# Mutating a nanobody against the sigma factor SigD

The starting design was a 126-residue nanobody (VHH) against RNA polymerase sigma factor SigD from Nocardiaceae, possibly a single domain of it. Every structure and binding effect here was computed, and none was measured.

Target sequence: MTKLQRPDALDGLEVAARHGGAASKARLYCAVRPLAVRRARVELEPHAAELVADAVCRSVVNSVPGRAASDGSLVRLVHSTTRRLIDRTDSKSRIGLPAEIEALPERLREVLIMRLIVGLDVDDTAVVLGRTHAQVLVEQHRALATLSAVAAAAAS

Starting nanobody: QVQLVESGGALVQPGGSLRLSCAASGFTVIPLIMRWYRQAPGKEREWVAAIDKFEGVTTYEDSVKGRFTISRDDARNTVYLQMNSLKPEDTAVYYCAALLFSLNGSPRSRRIYTHWGQGTQVTVSS

Computed backbone of the complex, before any changes:
């Protein structure tokens, strides 16, 4: 998509945070946080998900001075950091994956979570999951078709 | 909360055309797919058409392919069903439905839901 020209795209906010002061870091924090909390809410009760999201933001913002261009896209770091902190969360805070999502094949589940729940665009989803643009679109379609069949059966 | 309001149902002659609208409001959950269903008197509710919220991929039940077109206007949060070449067998109450994902759903197995509109009557009769 055409996010590359917006100053609030994650890569632009990373550059600003690397060269700027507290205000620039706060803007990056605020851009990262929704991605982290939406991802964490898939598997964690609300309070634990908020704690994970704040920890992700601190870790990501603090890492910016040490990042090189070869370290890849910041959205990939946000995703991997969020995954790690969810995995470290106390089991009593876990609600698990929703059954409809858990029943999906892993590749379809991952695309559904990124595209539909976290809200990443196709290109960012491809980057995060290590897929092509076309793979994301096909897998998204299959995930939606599968969910529609399950939701229709449950409603009847 | 989420509301779906259908409009445009009418009495129309065979061969005629009609456009249904479904206005959506109150999004506090994540919509995944928007659909049209219909229910004729004494029959089970049946799926008619669907459009996803992302790339706008459309699908249709076989008996309406080529005659009905689902579309959306994201600026107005509205989904449409253009119905052409109407037949008496198309007579039904037409429902807009949204497949939703709730981040706060419980029990765990029920966080994906269908939300239904109130329906709009379409009657195709000579």
């Amino acid at each position: 998509m055409t996010k590359l020209q917006r100053p609030d795209a994650l890569d632009g906010l990373e550059v600003a945070a690397r060269h700027g002061g507290a205000a620039s870091k706060a803007r990056l924090y605020c851009a990262v946080r929704p991605l982290a909390v939406r991802r964490a809410r898939v598997e964690l009760e609300p309070h634990a998900a908020e704690l994970v999201a704040d920890a992700v933001c601190r870790s990501v913002v603090n890492s910016v001075p040490g990042r090189a261009a070869s370290d890849g896209s910041l959205v990939r770091l946000v995703h991997s950091t969020t995954r790690r902190l969810i995995d470290r969360t106390d089991s009593k805070s876990r609600i698990g994956l929703p059954a409809e999502i858990e029943a999906l094949p892993e590749r379809l589940r991952e695309v559904l979570i990124m595209r539909l729940i976290v809200g990443l665009d196709v290109d960012d989803t491809a980057v995060v999951l290590g897929r092509t643009h076309a793979q994301v679109l096909v897998e998204q379609h299959r995930a939606l078709a599968t969910l529609s069949a399950v939701a229709a059966a449950a409603a009847s | 909360q989420v509301q779906l309001v259908e409009s445009g149902g009418a009495l129309v002659q065979p061969g005629g055309s009609l456009r249904l609208s479904c206005a959506a409001s109150g999004f506090t959950v994540i919509p995944l797919i928007m659909r049209w269903y219909r229910q004729a008197p004494g029959k089970e509710r049946e799926w008619v058409a669907a459009i996803d919220k992302f790339e706008g991929v459309t699908t249709y039940e076989d008996s309406v392919k080529g005659r009905f077109t689902i579309s959306r206007d994201d600026a107005r949060n509205t989904v449409y069903l253009q119905m052409n070449s109407l037949k008496p067998e198309d007579t039904a109450v037409y429902y807009c439905a949204a497949l939703l994902f709730s981040l706060n759903g419980s029990p765990r197995s029920r966080r994906i839901y269908t939300h239904w509109g109130q329906g709009t009557q379409v009657t195709v009769s000579s």

Numbering is sequential along each chain, with no antibody scheme, and residues belong to the nanobody unless marked as the target's.

In CDR1, I30 lay against target I117, L32 and I33 met target L144, and R35 hydrogen-bonded to target S148. In CDR2, F54 rested on target R115 and L116, while E55 formed a salt bridge with target R115, hydrogen-bonded to target Q140 and touched target L137.

CDR3 placed L99 on target L147, F101 on target I117, and I112 on target E100 and L147. N104 hydrogen-bonded to target R41, and R111 lay against target P98 while bonding to the backbone of target R41 and V42.

## I112V

I112V had no expected effect on affinity. The smaller side chain kept target E100, adding a backbone hydrogen bond there, and traded target L147 for target I101. The pose shifted, giving F54 and F101 extra packing but costing N104 and R111 their hydrogen bonds. The starting design remained the current lead.

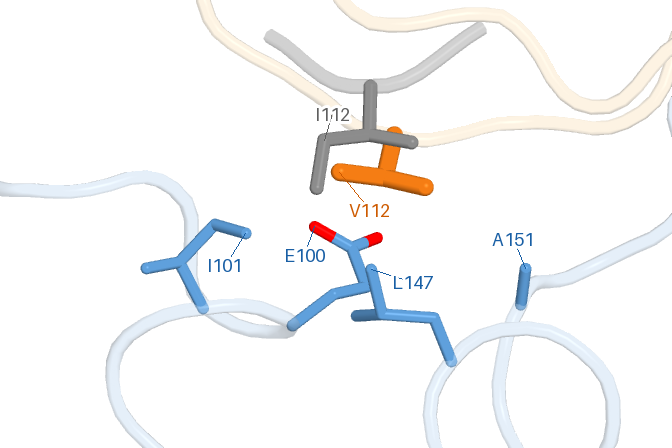
I112V, with the old side chain gray, the new one orange, and target E100, I101, L147 and A151 blue. Dashes in these pictures mark polar contacts in a single prediction; the text counts only contacts that most of the models share.

## S109T

Relative to the current lead, S109T seemed to leave predicted complex formation unaffected. Neither residue made a lasting target contact from this CDR3 position, so the added methyl group probably had nothing to engage. S109 stayed.

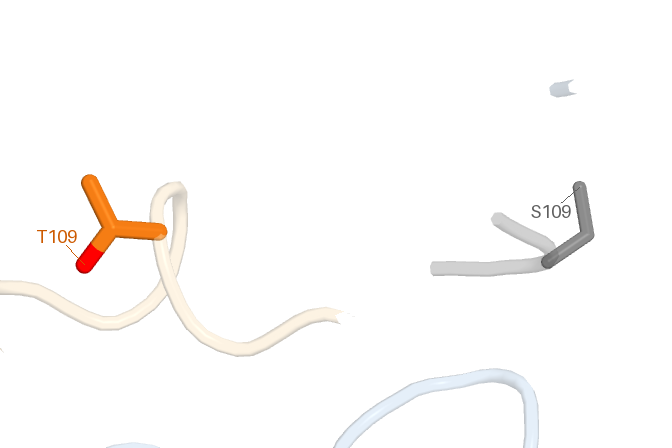
S109T, with the old binder laid onto the new pose and no target residue close enough to draw.

## L32Y and N104G

Per the model, L32Y with N104G probably impaired recognition of the target. L32 had contacted target L144 and N104 had bonded to target R41, but the mutant could not be placed reliably. A bulkier ring or a looser loop could have been responsible, and both mutations were dropped.

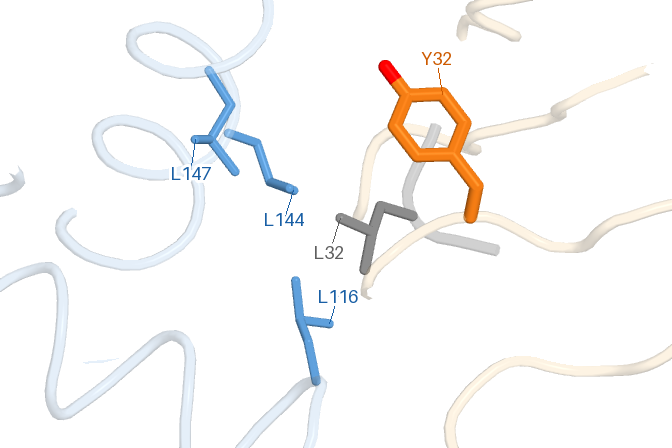
L32Y beside target L116, L144 and L147.

## R111M

When modeled, R111M appeared to leave binding unaffected. Methionine preserved the contact with target P98 but lost arginine's hydrogen bonds to the target backbone. As the pose moved, N104 released target R41, while F54 gained target L144 and F101 gained target L116, perhaps in compensation. R111 was retained.

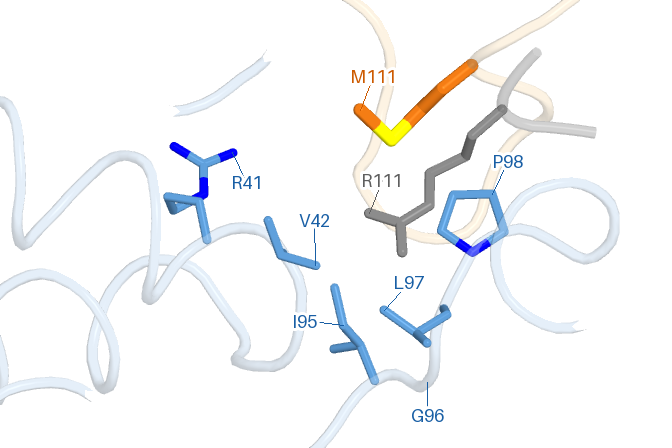
R111M near target R41, V42, I95 and P98.

## G105P

After G105P, predicted affinity was higher, and this mutant became the current lead. The contacts did not explain it: neither residue steadily touched the target, and R111 lost its bond to target V42. Proline restricts the backbone, so it may have steadied CDR3 in a useful shape.

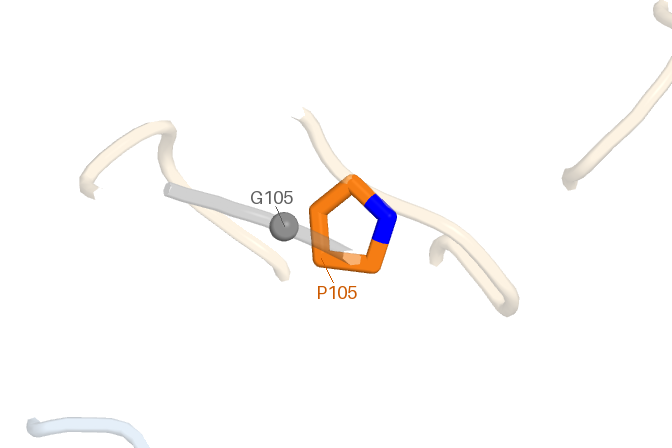
G105P, with no target residue close enough to draw.

## F54Y

The predicted effect of F54Y on affinity was detrimental, so F54 stayed. Phenylalanine had been nestled against target R115, L116, Q140 and L144, whereas the mutant gave no dependable pose. The added hydroxyl may have been hard to fit into this partly nonpolar site.

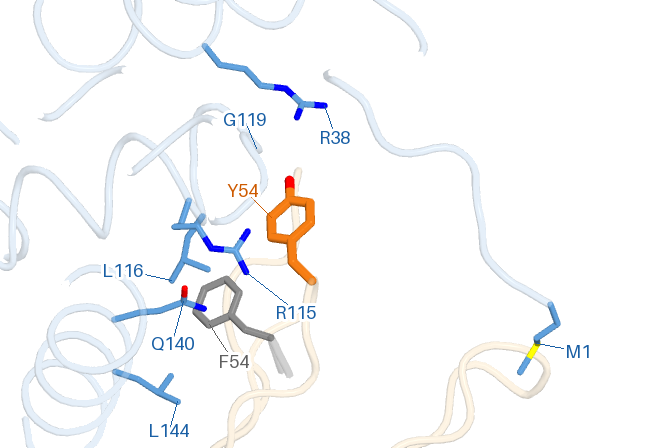
F54Y among target residues including R115, L116, Q140 and L144.

## F101I and I112V

Compared with the current lead, F101I with I112V was predicted to favor complex formation, and both were carried forward. F101 had touched target I101, L116 and I117, of which isoleucine kept only target I101. V112 preserved the packing on target E100, I101 and L147 and added a backbone hydrogen bond to target E100.

Elsewhere, L103 reached target P98, and R110 engaged target I95 and the backbone of target V42. Smaller side chains may have let CDR3 settle better, though this mutant could not separate their contributions.

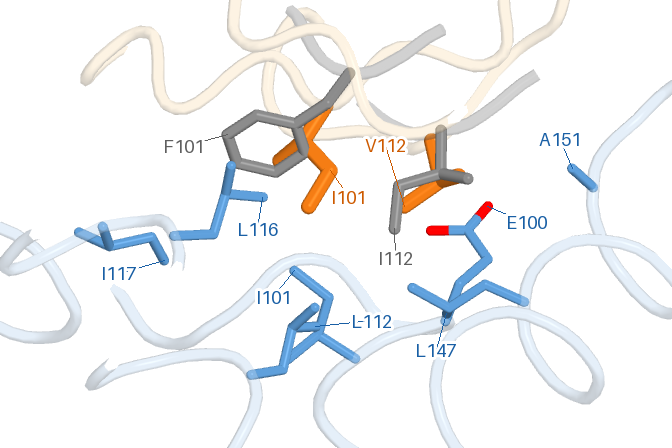
F101I and I112V with target residues including E100, I101, I117 and L147.

## V112N and T114W

According to the model, V112N with T114W probably impaired recognition severely, and neither was kept. No reliable pose emerged. V112 had sat against target E100, I101 and L147, while T114 had no stable contact. A polar amide on that largely nonpolar patch was a plausible cause, but so was tryptophan's bulk.

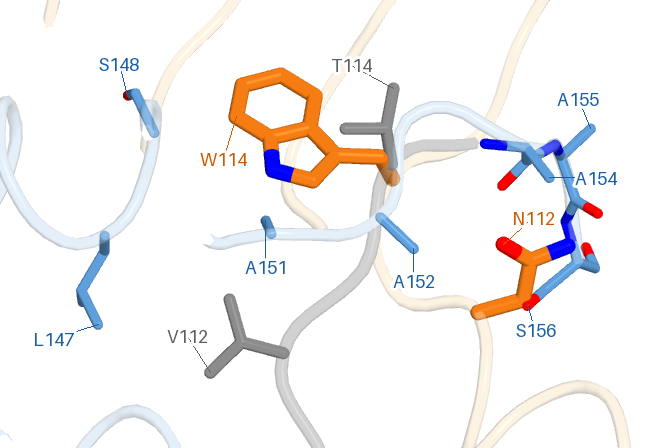
V112N and T114W laid onto the earlier pose, near target residues including L147, S148 and A151.

## L103V

Modeling suggested that L103V greatly impaired binding, and it was discarded. Leucine had spanned target P98 and I117, and the mutant had no convincing placement. Valine is also nonpolar, but it is shorter and branches nearer the backbone, so it may have lacked the reach.

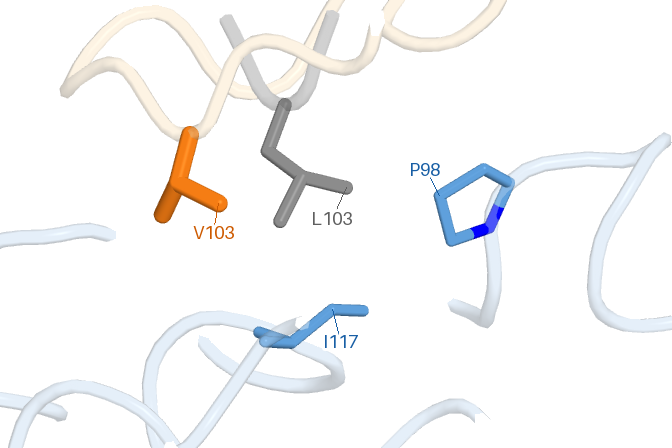
L103V beside target P98 and I117.

## F54L

With F54L, computed affinity was much higher, making this the current lead. Leucine held target R115, L116 and Q140 but gave up target L144. I33 also left target L144, while L32 gained target L147. Taken with the tyrosine result, this suggested that a compact nonpolar side chain fitted best, although the contacts hardly explained so large a gain.

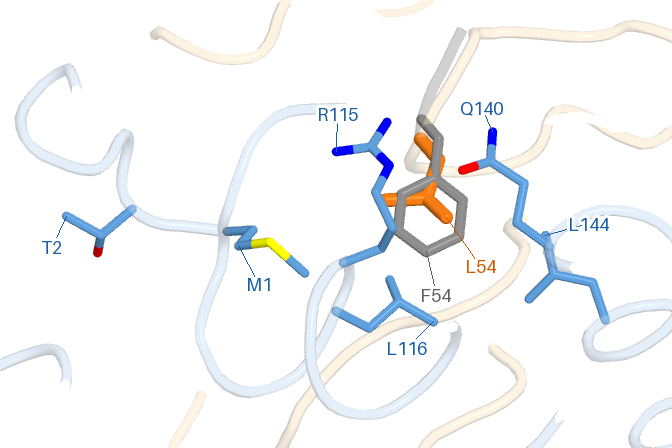
F54L with target residues including R115, L116, Q140 and L144.

## R111N

The expected effect of R111N on affinity was strongly detrimental, so R111 stayed. Arginine had only grazed target P98 and E100, and asparagine settled against target R41 in a shifted pose. I30 lost target L116 and I117, and L32 lost target L147, though I33 and R35 made new contacts. Since methionine had been tolerated earlier, length may have mattered more than charge.

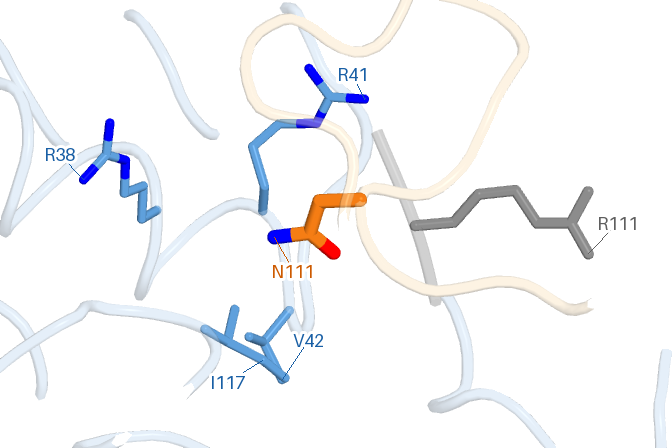
R111N, with the old binder laid onto the new pose, near target R38, R41, V42 and I117.

## P31F

Against the current lead, P31F seemed to favor complex formation in the model, and it was carried forward. Proline had brushed target L116, while phenylalanine made no persistent contact. Target L147 gained V112 as a partner and lost L32. The benefit may have been indirect, through the shape of CDR1.

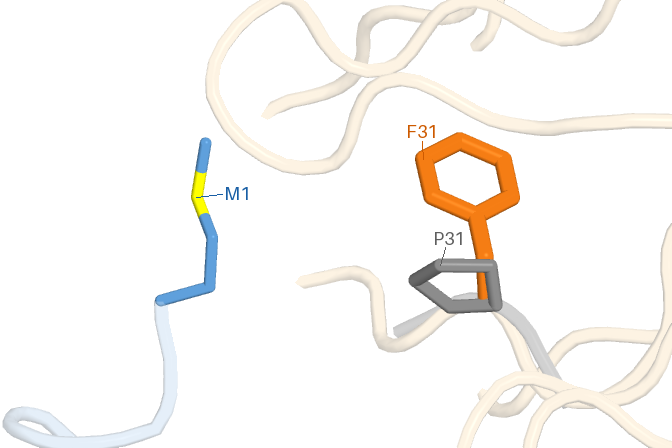
P31F near target M1.

## L32N

Per the model, L32N probably weakened recognition a great deal, and it was dropped. Leucine had rested on target L116 and L144, and the mutant could not be positioned with confidence. A short polar amide was presumably a poor partner for those leucines.

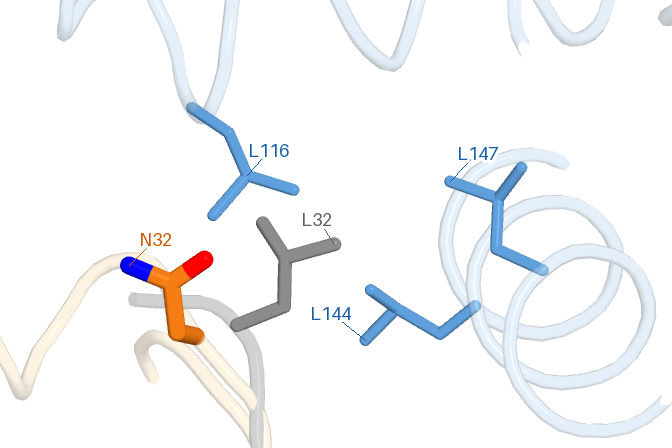
L32N laid onto the earlier pose, beside target L116, L144 and L147.

## S102D

As modeled, S102D appeared to impair binding sharply, so S102 stayed. Serine had skimmed target P98, and aspartate found no steady partner. The pose shifted, L103 left target P98, and R110 lost its bonds to the backbone of target R41 and V42. The added charge or size may have distorted the loop.

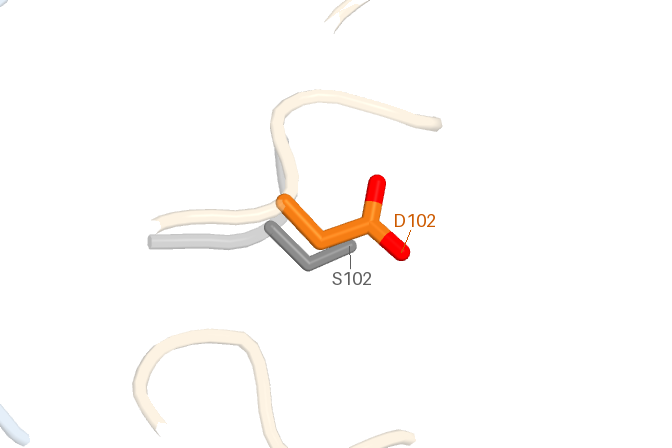
S102D, with no target residue near enough to show.

## I101F

After I101F, predicted affinity was far lower, and isoleucine was retained. The nanobody's I101 had contacted target I101 and I117, and restoring phenylalanine left no trustworthy pose. Earlier designs had accommodated the ring, so the interface as it now stood may have had less room.

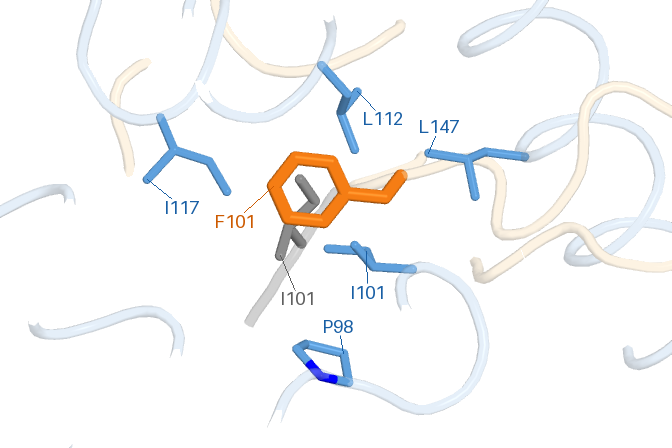
I101F laid onto the earlier pose, among target P98, I101, L112, I117 and L147.

## V112I

The computed effect of V112I on affinity was highly detrimental, so valine stayed. Isoleucine still touched target E100, I101 and L147, but the backbone hydrogen bond to target E100 disappeared, and the nanobody's I101 lost target I117. The opposite swap had been neutral in the starting design, so valine's advantage apparently depended on the other mutations.

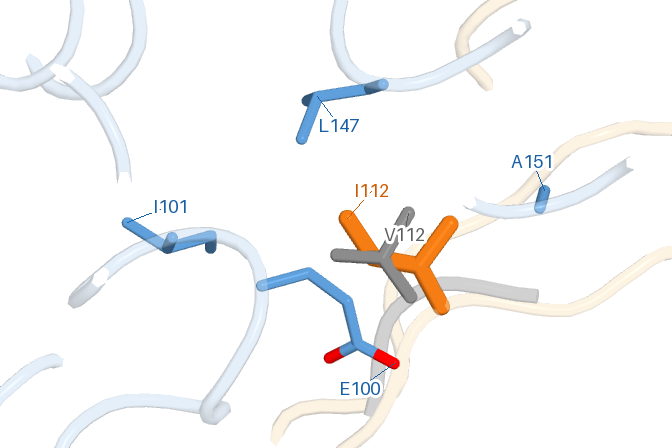
V112I beside target E100, I101, L147 and A151.

## Y113W

Relative to the current lead, Y113W was predicted to disfavor complex formation strongly, and it was not kept. Both rings made only glancing contact with target A151, so the contacts offered no explanation.

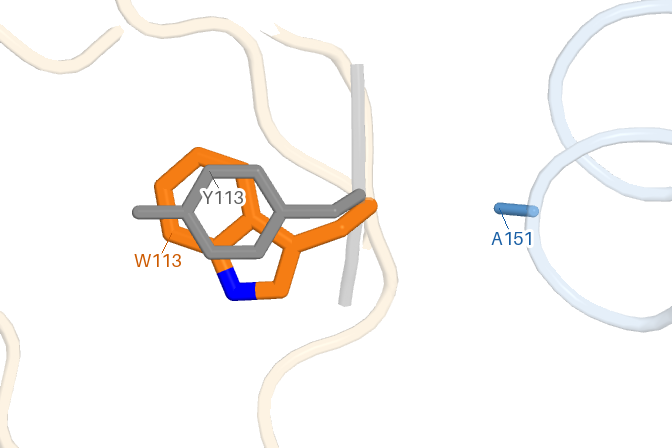
Y113W next to target A151.

## L103K

The model indicated that L103K probably impaired recognition severely, and L103 stayed. Lysine lost leucine's hold on target P98 and I117. P105 also came away from target P46, and R110 from the backbone of target R41 and V42. Together with the valine result, this suggested a need for both reach and a nonpolar tip.

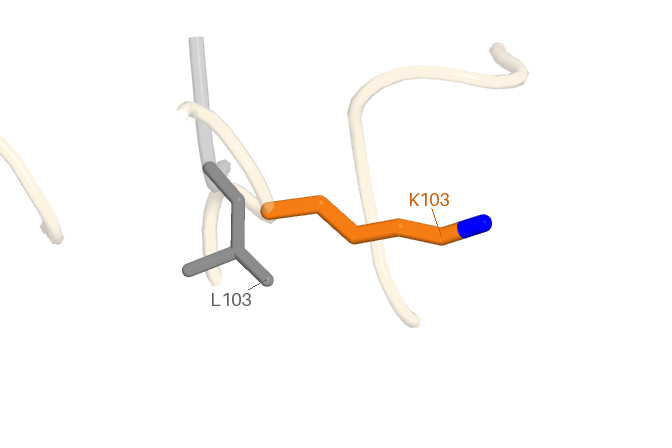
L103K, with the old binder laid onto the new pose and no target residue near enough to show.

## The final design and what the target wants

The best design carried P31F, F54L, F101I, G105P and I112V. It was predicted to bind far better than the start, with a confidently modeled interface.

Final sequence: QVQLVESGGALVQPGGSLRLSCAASGFTVIFLIMRWYRQAPGKEREWVAAIDKLEGVTTYEDSVKGRFTISRDDARNTVYLQMNSLKPEDTAVYYCAALLISLNPSPRSRRVYTHWGQGTQVTVSS

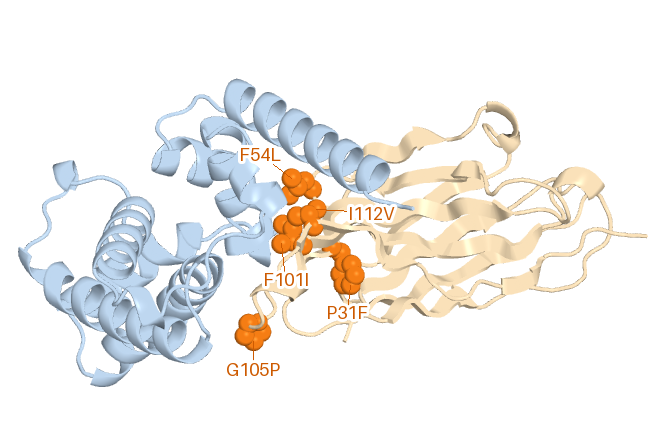
The final complex, with the target pale blue, the nanobody pale orange and side chains that differ from the start as orange spheres.

The predictions favored closely fitting aliphatic side chains on the target's nonpolar surface. I30, L32 and L54 gathered around target L116, with L32 extending to target L144. In CDR3, L99, I101 and V112 covered target I101 and L147, and L103 bridged target P98 and I117. Proline at 105 and phenylalanine at 31 were also favored, possibly for loop shape.

Polar contacts completed the interface: E55 with target R115 and Q140, R35 with target S148, and R110 with the backbone of target R41, V42 and G96. These positions were never mutated, so their value was inferred from the structure alone.

In this setting, the predictions argued against aromatic rings at 54 and 101, extra bulk at 112 and 113, asparagine at 32 or 111, aspartate at 102, and a shorter or charged residue at 103.